Side-chain requirements for a minibinder against a chagasin-domain protein

A binder for this site on the proteinase inhibitor I42 chagasin domain-containing protein from Actinomycetes faces a problem of mixed chemistry. Along the target's β-strands and adjoining loops, nonpolar side chains lie among carboxylates and exposed backbone groups. Covering the former is generally favorable, whereas stripping water from the latter is costly unless the binder supplies polar partners in its place.

The target sequence was: MAEVQVTDSGRVTSRVGDTVVVRLPENAATGYVWSVASLGDGLLLEEDSGSPVGSLSGGAPGEHVVRVQAEEPGTWHIDLQLARGWEAGPAEEKRITVEVS

The starting design, a minibinder of 92 residues, was: NAKNAVIQQFQLIKYLLRYLGHLIRVGDLRRFRRKFRVLRRQLRRARRMILGARFPPQTSAAQKAKFIRAQMRILRRLIRQARRVLRRALRQ

Predicted starting complex, target first:
Amino acid sequence: MAEVQVTDSGRVTSRVGDTVVVRLPENAATGYVWSVASLGDGLLLEEDSGSPVGSLSGGAPGEHVVRVQAEEPGTWHIDLQLARGWEAGPAEEKRITVEVS
Amino acid sequence: NAKNAVIQQFQLIKYLLRYLGHLIRVGDLRRFRRKFRVLRRQLRRARRMILGARFPPQTSAAQKAKFIRAQMRILRRLIRQARRVLRRALRQ
Repeated sequence: MAEVQVTDSGRVTSRVGDTVVVRLPENAATGYVWSVASLGDGLLLEEDSGSPVGSLSGGAPGEHVVRVQAEEPGTWHIDLQLARGWEAGPAEEKRITVEVS
Repeated sequence: NAKNAVIQQFQLIKYLLRYLGHLIRVGDLRRFRRKFRVLRRQLRRARRMILGARFPPQTSAAQKAKFIRAQMRILRRLIRQARRVLRRALRQ
């Protein structure tokens, strides 16, 4: 069982039982946060969390972490969106394509 | 499917948490109280969706247990965030 690191849209390969770890920059003070919009059926969401607002006193940018376990062989997608919670539509979208063997 | 229904419910809960934080910042505590009641209902609904999820017949007991554990871990984190938001509002 391995962890596969991802930082942007794209295609990754994995095996059943691997964890795909998506790390995206996030400054929650702006009000914009990443969230998982959908997952392919062969994937299991295990974590979807970001840094608390105002927790970074040293000036370093926050990070949103999504952990997804590959459960079934196939081609699956992780769809993510960046939005403020009360605005219509996302400001940004990303898609990771996970090829699971 | 049950996985994406739960994910959509988590998105709604996250939206409500962000909006409640905004209502605290602008001092609209009457609207906060109304929306917090909505959040509580959506948290309870998420719990029911997770625990009552239906699976294809070939789904093993181990796979079902894993799904429930993973989704409940996420939900418990959201419940903790809701409690923190409420505490912030009560200090106002």

This design met the target mainly through its first and third helices. Every structure was computed and every statement about binding was inferred from those models, with nothing measured. Each mutant was made from the running best, initially the starting design, and compared with it.

(1) The mutation p.Asn4His altered a helix 1 residue that lay against target Ser38 and hydrogen-bonded to the backbone of target Leu39. Predicted affinity decreased sharply, and the starting design was retained. The mutant could not be placed reliably on the target, so no contacts could be assigned to the histidine. Its ring may have been too bulky for a position so close to the target backbone.

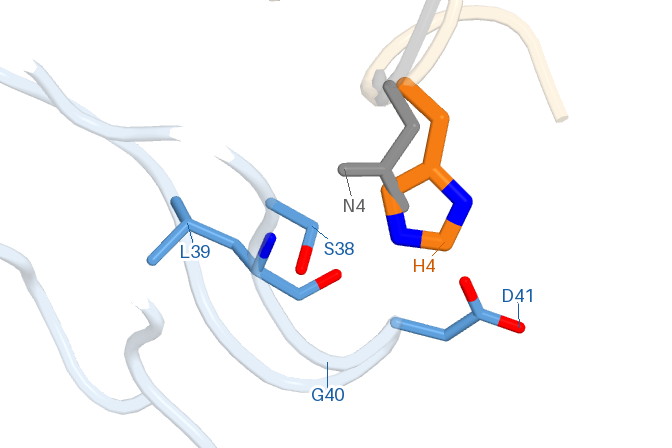
The p.Asn4His mutant is laid onto the earlier design's pose beside target Ser38 to Asp41, with the old side chain gray, the new one orange and target residues blue. Each close-up shows one of several predicted models, with close polar atoms joined by dashes; a bond that most other predictions lack is treated as absent in the text.

(2) In helix 3, p.Gln63Arg replaced a glutamine that had no consistent contact with the target. The mutation was expected to help, and this mutant became the running best. Arg63 formed a salt bridge with target Glu72 and a hydrogen bond to the backbone of target Glu71, while binder Arg18 gained contact with target Gly85. The longer, positively charged side chain probably reached an acidic loop that glutamine had left unused.

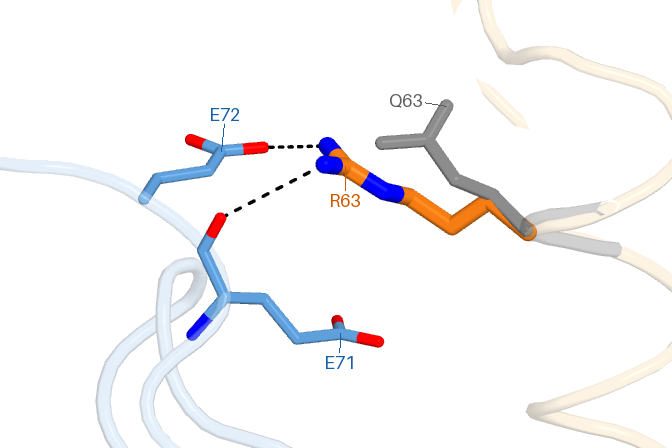
The p.Gln63Arg mutation is shown with target Glu71 and Glu72.

(3) At the binder's amino terminus, p.Asn1Gly removed the side chain of a residue hydrogen-bonded to target Asp41. Predicted affinity increased, and the mutation was carried forward alongside Arg63. Gly1 had no persistent partner. Elsewhere, binder Lys14 settled against target Asp48 and binder Gln81 against target Val53, while binder Arg18 left target Gly85. Binder Gln8 and Arg63 also lost their hydrogen bonds to the backbone of target Ala37 and Glu71, respectively. These mixed changes did not explain the gain.

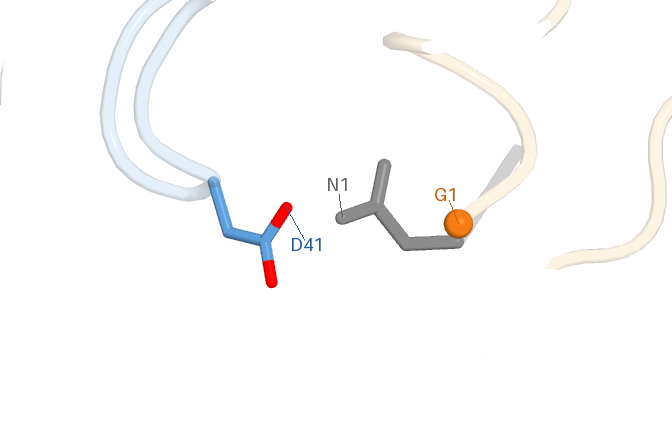
The p.Asn1Gly mutation is shown with target Asp41.

(4) The p.Ala70Glu mutant placed a carboxylate in helix 3, where alanine had only grazed target Leu44, Leu45 and Glu46. This was expected to hurt severely and was not retained. Glu70 rested against target Leu44 but brought its negative charge close to target Glu46. Although hydrogen bonds to the target backbone appeared elsewhere, some packing was lost, including that of binder Ile74 on target Glu47. Charge repulsion was a likely cause, perhaps compounded by crowding from the larger side chain.

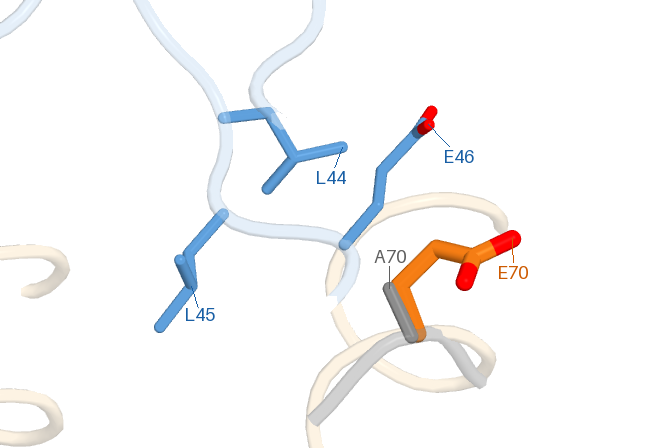
Target Leu44, Leu45 and Glu46 are drawn around p.Ala70Glu.

(5) In helix 1, p.Arg18Ser replaced an arginine that formed a salt bridge with target Glu26 and lay across target Ala28, Gly31 and Val33. Predicted affinity increased, and Ser18 joined Gly1 and Arg63 in the running best. The serine kept the Val33 contact and hydrogen-bonded to the backbone of target Gly31 and Gly85. Binder Tyr15 gained a hydrogen bond to target Gln81, while the binder's own Gln81 eased away from target Val53. A short hydroxyl side chain plausibly fitted these loops better, with backbone hydrogen bonds outweighing a salt bridge made by a long, flexible residue.

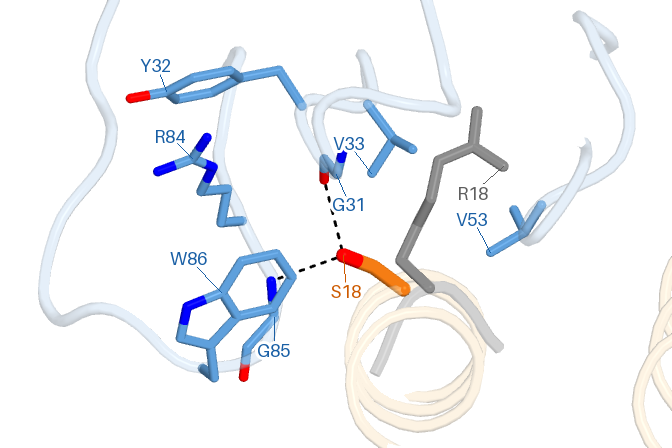
The p.Arg18Ser mutation appears among target residues including Gly31, Val33 and Gly85.

(6) The mutation p.Ile7Val shortened a helix 1 side chain that rested on target Val36 and Leu39. Predicted affinity was essentially unchanged, so isoleucine stayed. Valine kept those partners and also touched target Leu45, and binder Gln8 regained its hydrogen bond to the backbone of target Ala37. This nonpolar patch appeared to accept either β-branched residue.

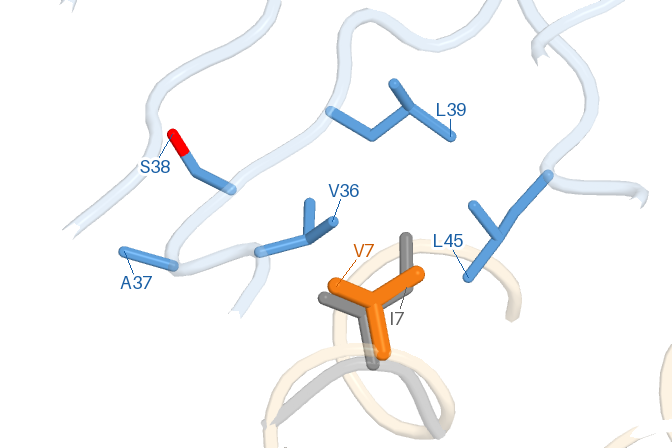
Target Val36 to Leu39 and Leu45 are drawn with p.Ile7Val.

(7) With p.Tyr15Gln, an amide replaced a helix 1 tyrosine that hydrogen-bonded to target Ser35 and Gln81 and covered target Ala83 and Gly85. The mutation was expected neither to help nor to hurt, and was not adopted. Gln15 preserved the packing and exchanged the earlier hydrogen bonds for bonding to the Gly85 backbone, which may have offset their loss.

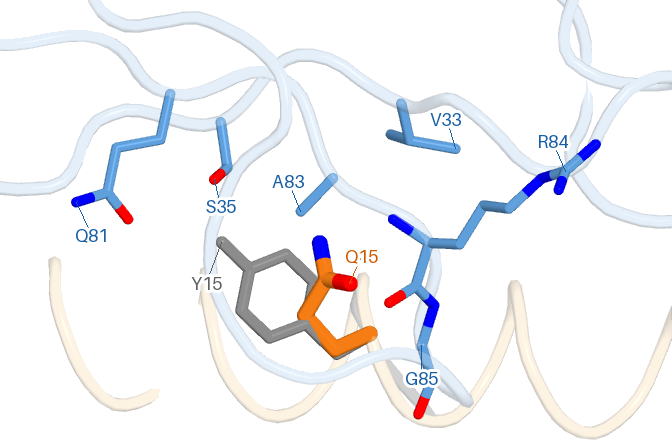
The p.Tyr15Gln mutation is shown near target Ser35, Gln81, Ala83 and Gly85.

(8) The p.Leu17Phe mutant carried an aromatic ring where a helix 1 leucine had contacted target Val53. Its predicted affinity was about that of the running best, which was kept. Phe17 found no steady partner. Binder Lys14 traded hydrogen bonds with target Trp34 and His64 for bonding to the Asp48 backbone, binder Arg25 reached target Ala29, and binder Arg77 left target Ser49. Either the Val53 contact contributed little or the rearrangement compensated for it.

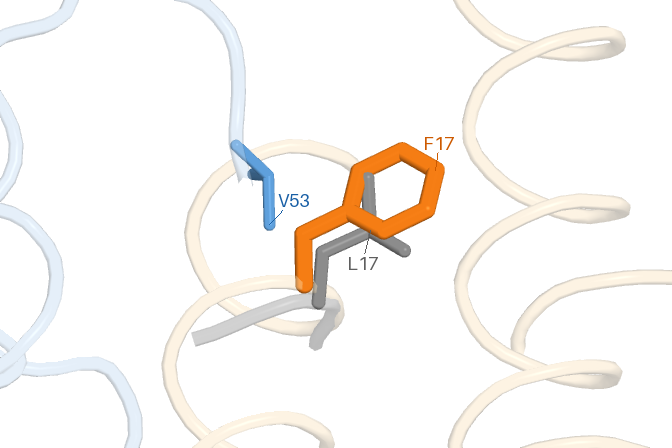
Target Val53 is drawn beside p.Leu17Phe.

(9) The mutation p.Asn4Ser shortened the binder residue that touched target Ser38 and hydrogen-bonded to the Leu39 backbone. No appreciable change in affinity was predicted, and asparagine remained. Serine made no lasting contact, although binder Ile7 reached target Leu45 and binder Arg25 bonded to the backbone of target Ala29. The asparagine's contacts thus seemed dispensable, consistent with bulk having been the difficulty for histidine.

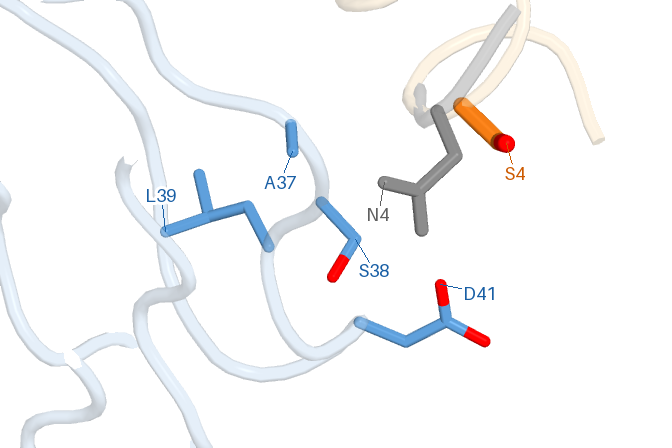
The p.Asn4Ser mutation is shown with target Ala37, Ser38, Leu39 and Asp41.

(10) In p.Tyr15Asn, a short amide replaced the tyrosine that engaged target Ser35, Gln81, Ala83 and Gly85. Predicted affinity held level, leaving the running best unaltered. Asn15 kept only the Gly85 contact, and binder Arg25 again bonded to the backbone of target Ala29. Together with the glutamine mutant, this suggested that the aromatic ring was not essential, despite its extensive contacts.

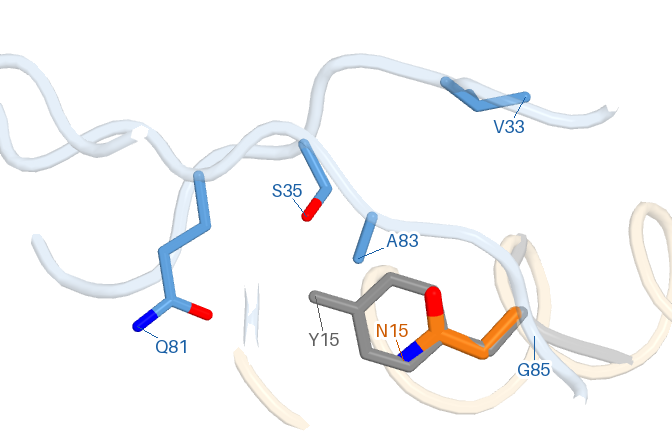
Target Val33, Ser35, Gln81, Ala83 and Gly85 are drawn around p.Tyr15Asn.

(11) Near the end of helix 3, p.Arg88Gln neutralized a residue that lay against target Gly54 and Leu56 and hydrogen-bonded to the Gly54 backbone. The change was expected to make little difference and was not carried forward. Gln88 retained only the packing against Gly54, while the bond from binder Arg25 to target Ala29 appeared once more. The arginine's hold on this loop was probably a minor contribution.

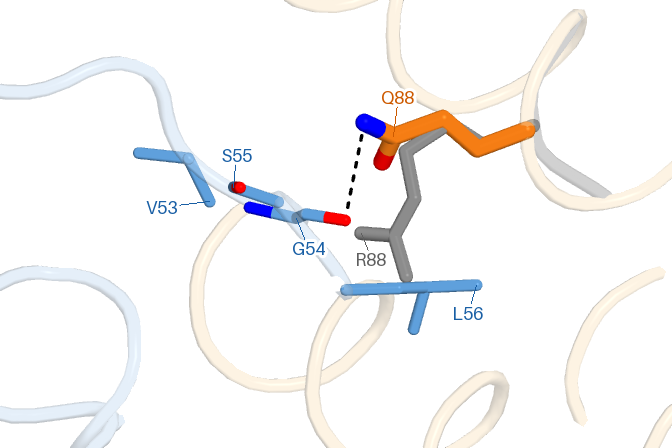
The p.Arg88Gln mutation appears beside target Val53 to Leu56.

(12) The mutation p.Gln81Val introduced a nonpolar side chain into binder helix 3, where glutamine had only brushed target Val53. Predicted affinity stayed about the same, and glutamine was kept. Val81 did pack against Val53, but a small hydrophobic contact on a loop may have buried too little surface to matter.

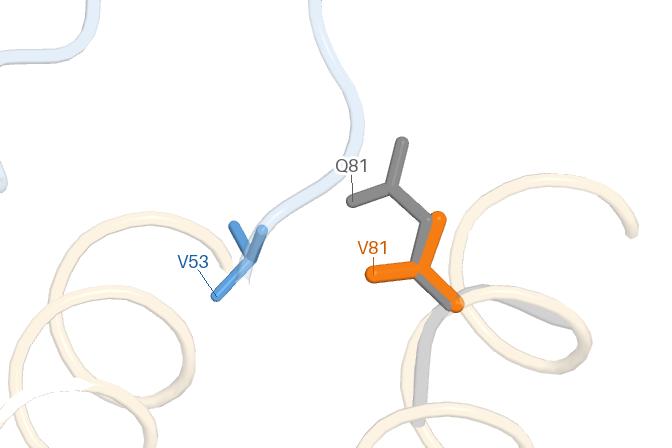
The binder mutation p.Gln81Val is shown with target Val53.

(13) At the same binder position, p.Gln81Arg put a positive charge in place of the glutamine that skimmed target Val53. This was predicted to be neutral for affinity, and the running best stood. Arginine likewise made only glancing contact with Val53. Unlike binder Arg63, it found no acidic partner, which probably explained why the added charge brought no benefit.

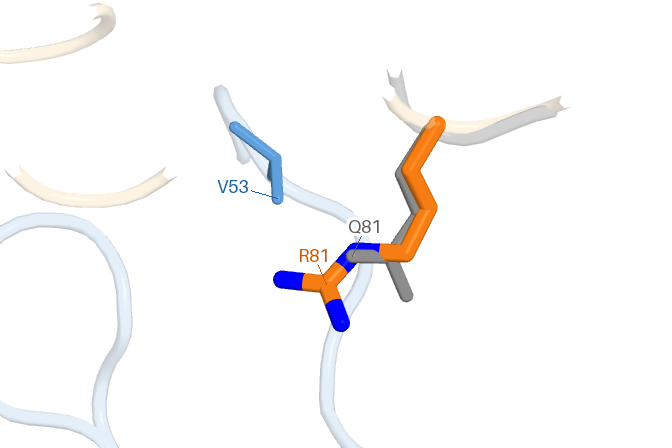
Target Val53 is drawn beside the binder mutation p.Gln81Arg.

(14) The p.His22Tyr mutant enlarged a helix 1 ring that leaned on target Trp86. Predicted affinity neither increased nor decreased appreciably, so histidine was retained. Tyr22 lay against the same tryptophan and gained no further partner, suggesting that either ring offered adequate surface to the indole.

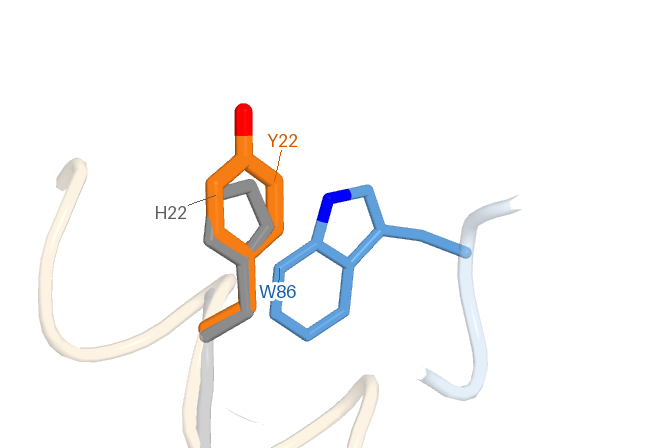
The p.His22Tyr mutation is shown with target Trp86.

(15) With p.Asn4Thr, a β-branched alcohol replaced the amide that met target Ser38 and the Leu39 backbone. The mutation was expected to leave binding much as it was, and was set aside. Thr4 made only marginal contact with target Asp41. As with serine, a small polar residue seemed able to give up the original contacts without the penalty predicted for histidine.

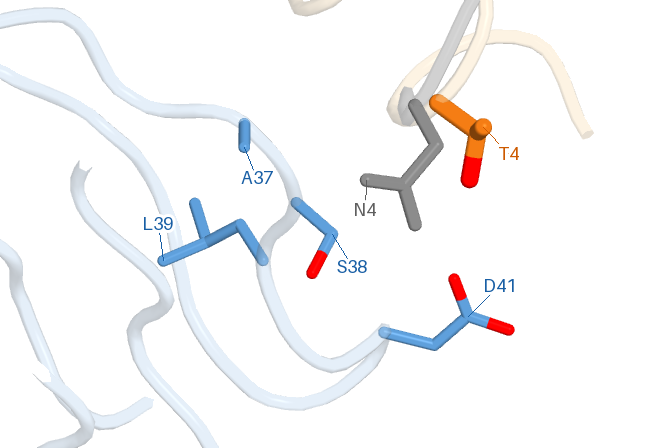
Target Ala37, Ser38, Leu39 and Asp41 are drawn around p.Asn4Thr.

(16) The mutation p.Lys14Leu removed a helix 1 lysine that formed a salt bridge with target Asp48, packed against it and target Ser35, and hydrogen-bonded to target His64 and the Trp34 backbone. Predicted affinity hardly moved, and lysine stayed in the running best. Leu14 kept only the Ser35 contact, while binder Ile7 gained contact with target Leu45. The lysine's polar interactions may have done little more than repay the cost of desolvating its charge.

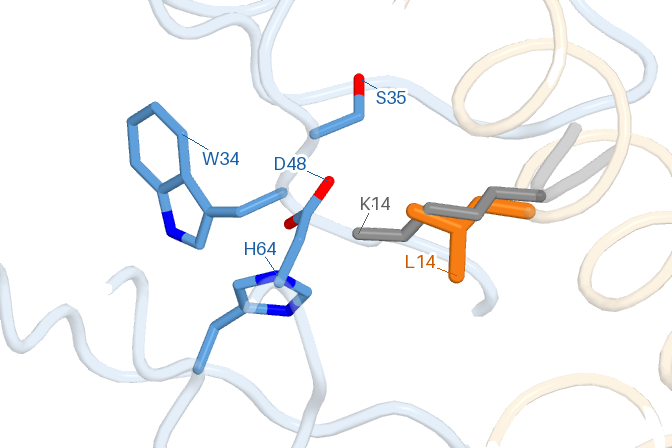
The p.Lys14Leu mutation appears with target Trp34, Ser35, Asp48 and His64.

(17) In p.Tyr19Phe, the hydroxyl was removed from a helix 1 ring resting on target Gly85 and Trp86. Neither help nor harm was expected, and tyrosine was kept. Phenylalanine preserved the same contacts, which implied that the ring provided the packing and the hydroxyl added little.

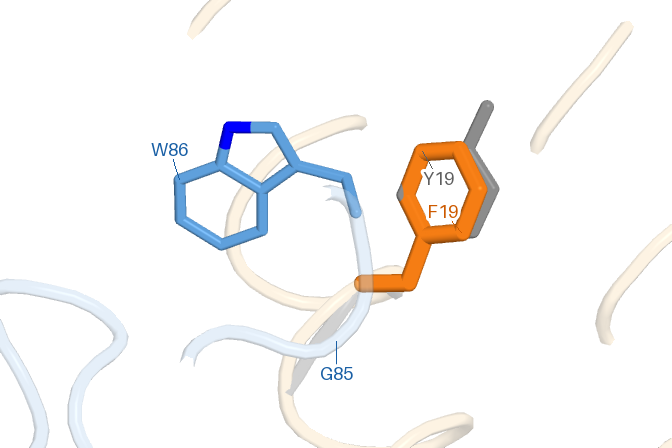
Target Gly85 and Trp86 are drawn with p.Tyr19Phe.

(18) The p.Arg84Leu mutant substituted a shorter, nonpolar residue for a helix 3 arginine lying against target Pro52. Predicted affinity remained comparable, and the mutation was not adopted. Leu84 had no consistent contact with the target, so the packing against the proline was probably peripheral.

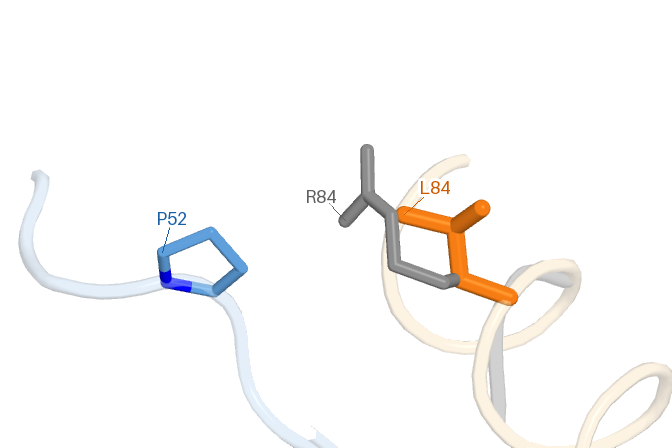
The p.Arg84Leu mutation is shown with target Pro52.

The best design overall carried p.Asn1Gly + p.Arg18Ser + p.Gln63Arg. Its predicted affinity was far higher than that of the starting design, and its interface was modelled with confidence.

Its sequence was: GAKNAVIQQFQLIKYLLSYLGHLIRVGDLRRFRRKFRVLRRQLRRARRMILGARFPPQTSAARKAKFIRAQMRILRRLIRQARRVLRRALRQ

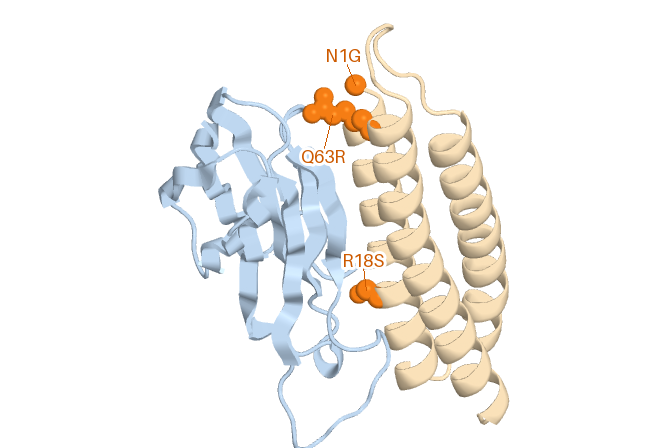
The whole final complex is shown with the target pale blue, the binder pale orange and the side chains that differ from the start as orange spheres.

Taken together, the predictions favored a binder whose helices covered the target's nonpolar patches while offering hydrogen bonds to its exposed backbone. In helix 1, a branched hydrophobic residue at position 7 suited target Val36 and Leu39, and aromatic rings at positions 19 and 22 suited target Trp86. In helix 3, Lys66, Phe67 and Ile74 covered the target strand from Leu44 to Glu47, while Gln71 and Arg73 bonded to its backbone. Binder Lys3 paired with target Glu71, and binder Gln11 with target Ser35 and Gln81. Neither these last two binder residues nor those helix 3 residues were varied, so their importance was inferred from contacts alone.

The clearest predicted preferences on the binder were for arginine at position 63, facing target Glu71 and Glu72, and for a small hydrogen-bonding serine at position 18, between target Gly31 and Gly85. Glycine was favored over asparagine at position 1 for no evident structural reason. Binder positions 14, 15, 17, 81, 84 and 88 tolerated the replacements tried without benefiting from them. The models favored keeping position 4 compact, as asparagine, serine or threonine, and argued strongly against histidine there and against glutamate in place of Ala70, beside the target's own Glu46.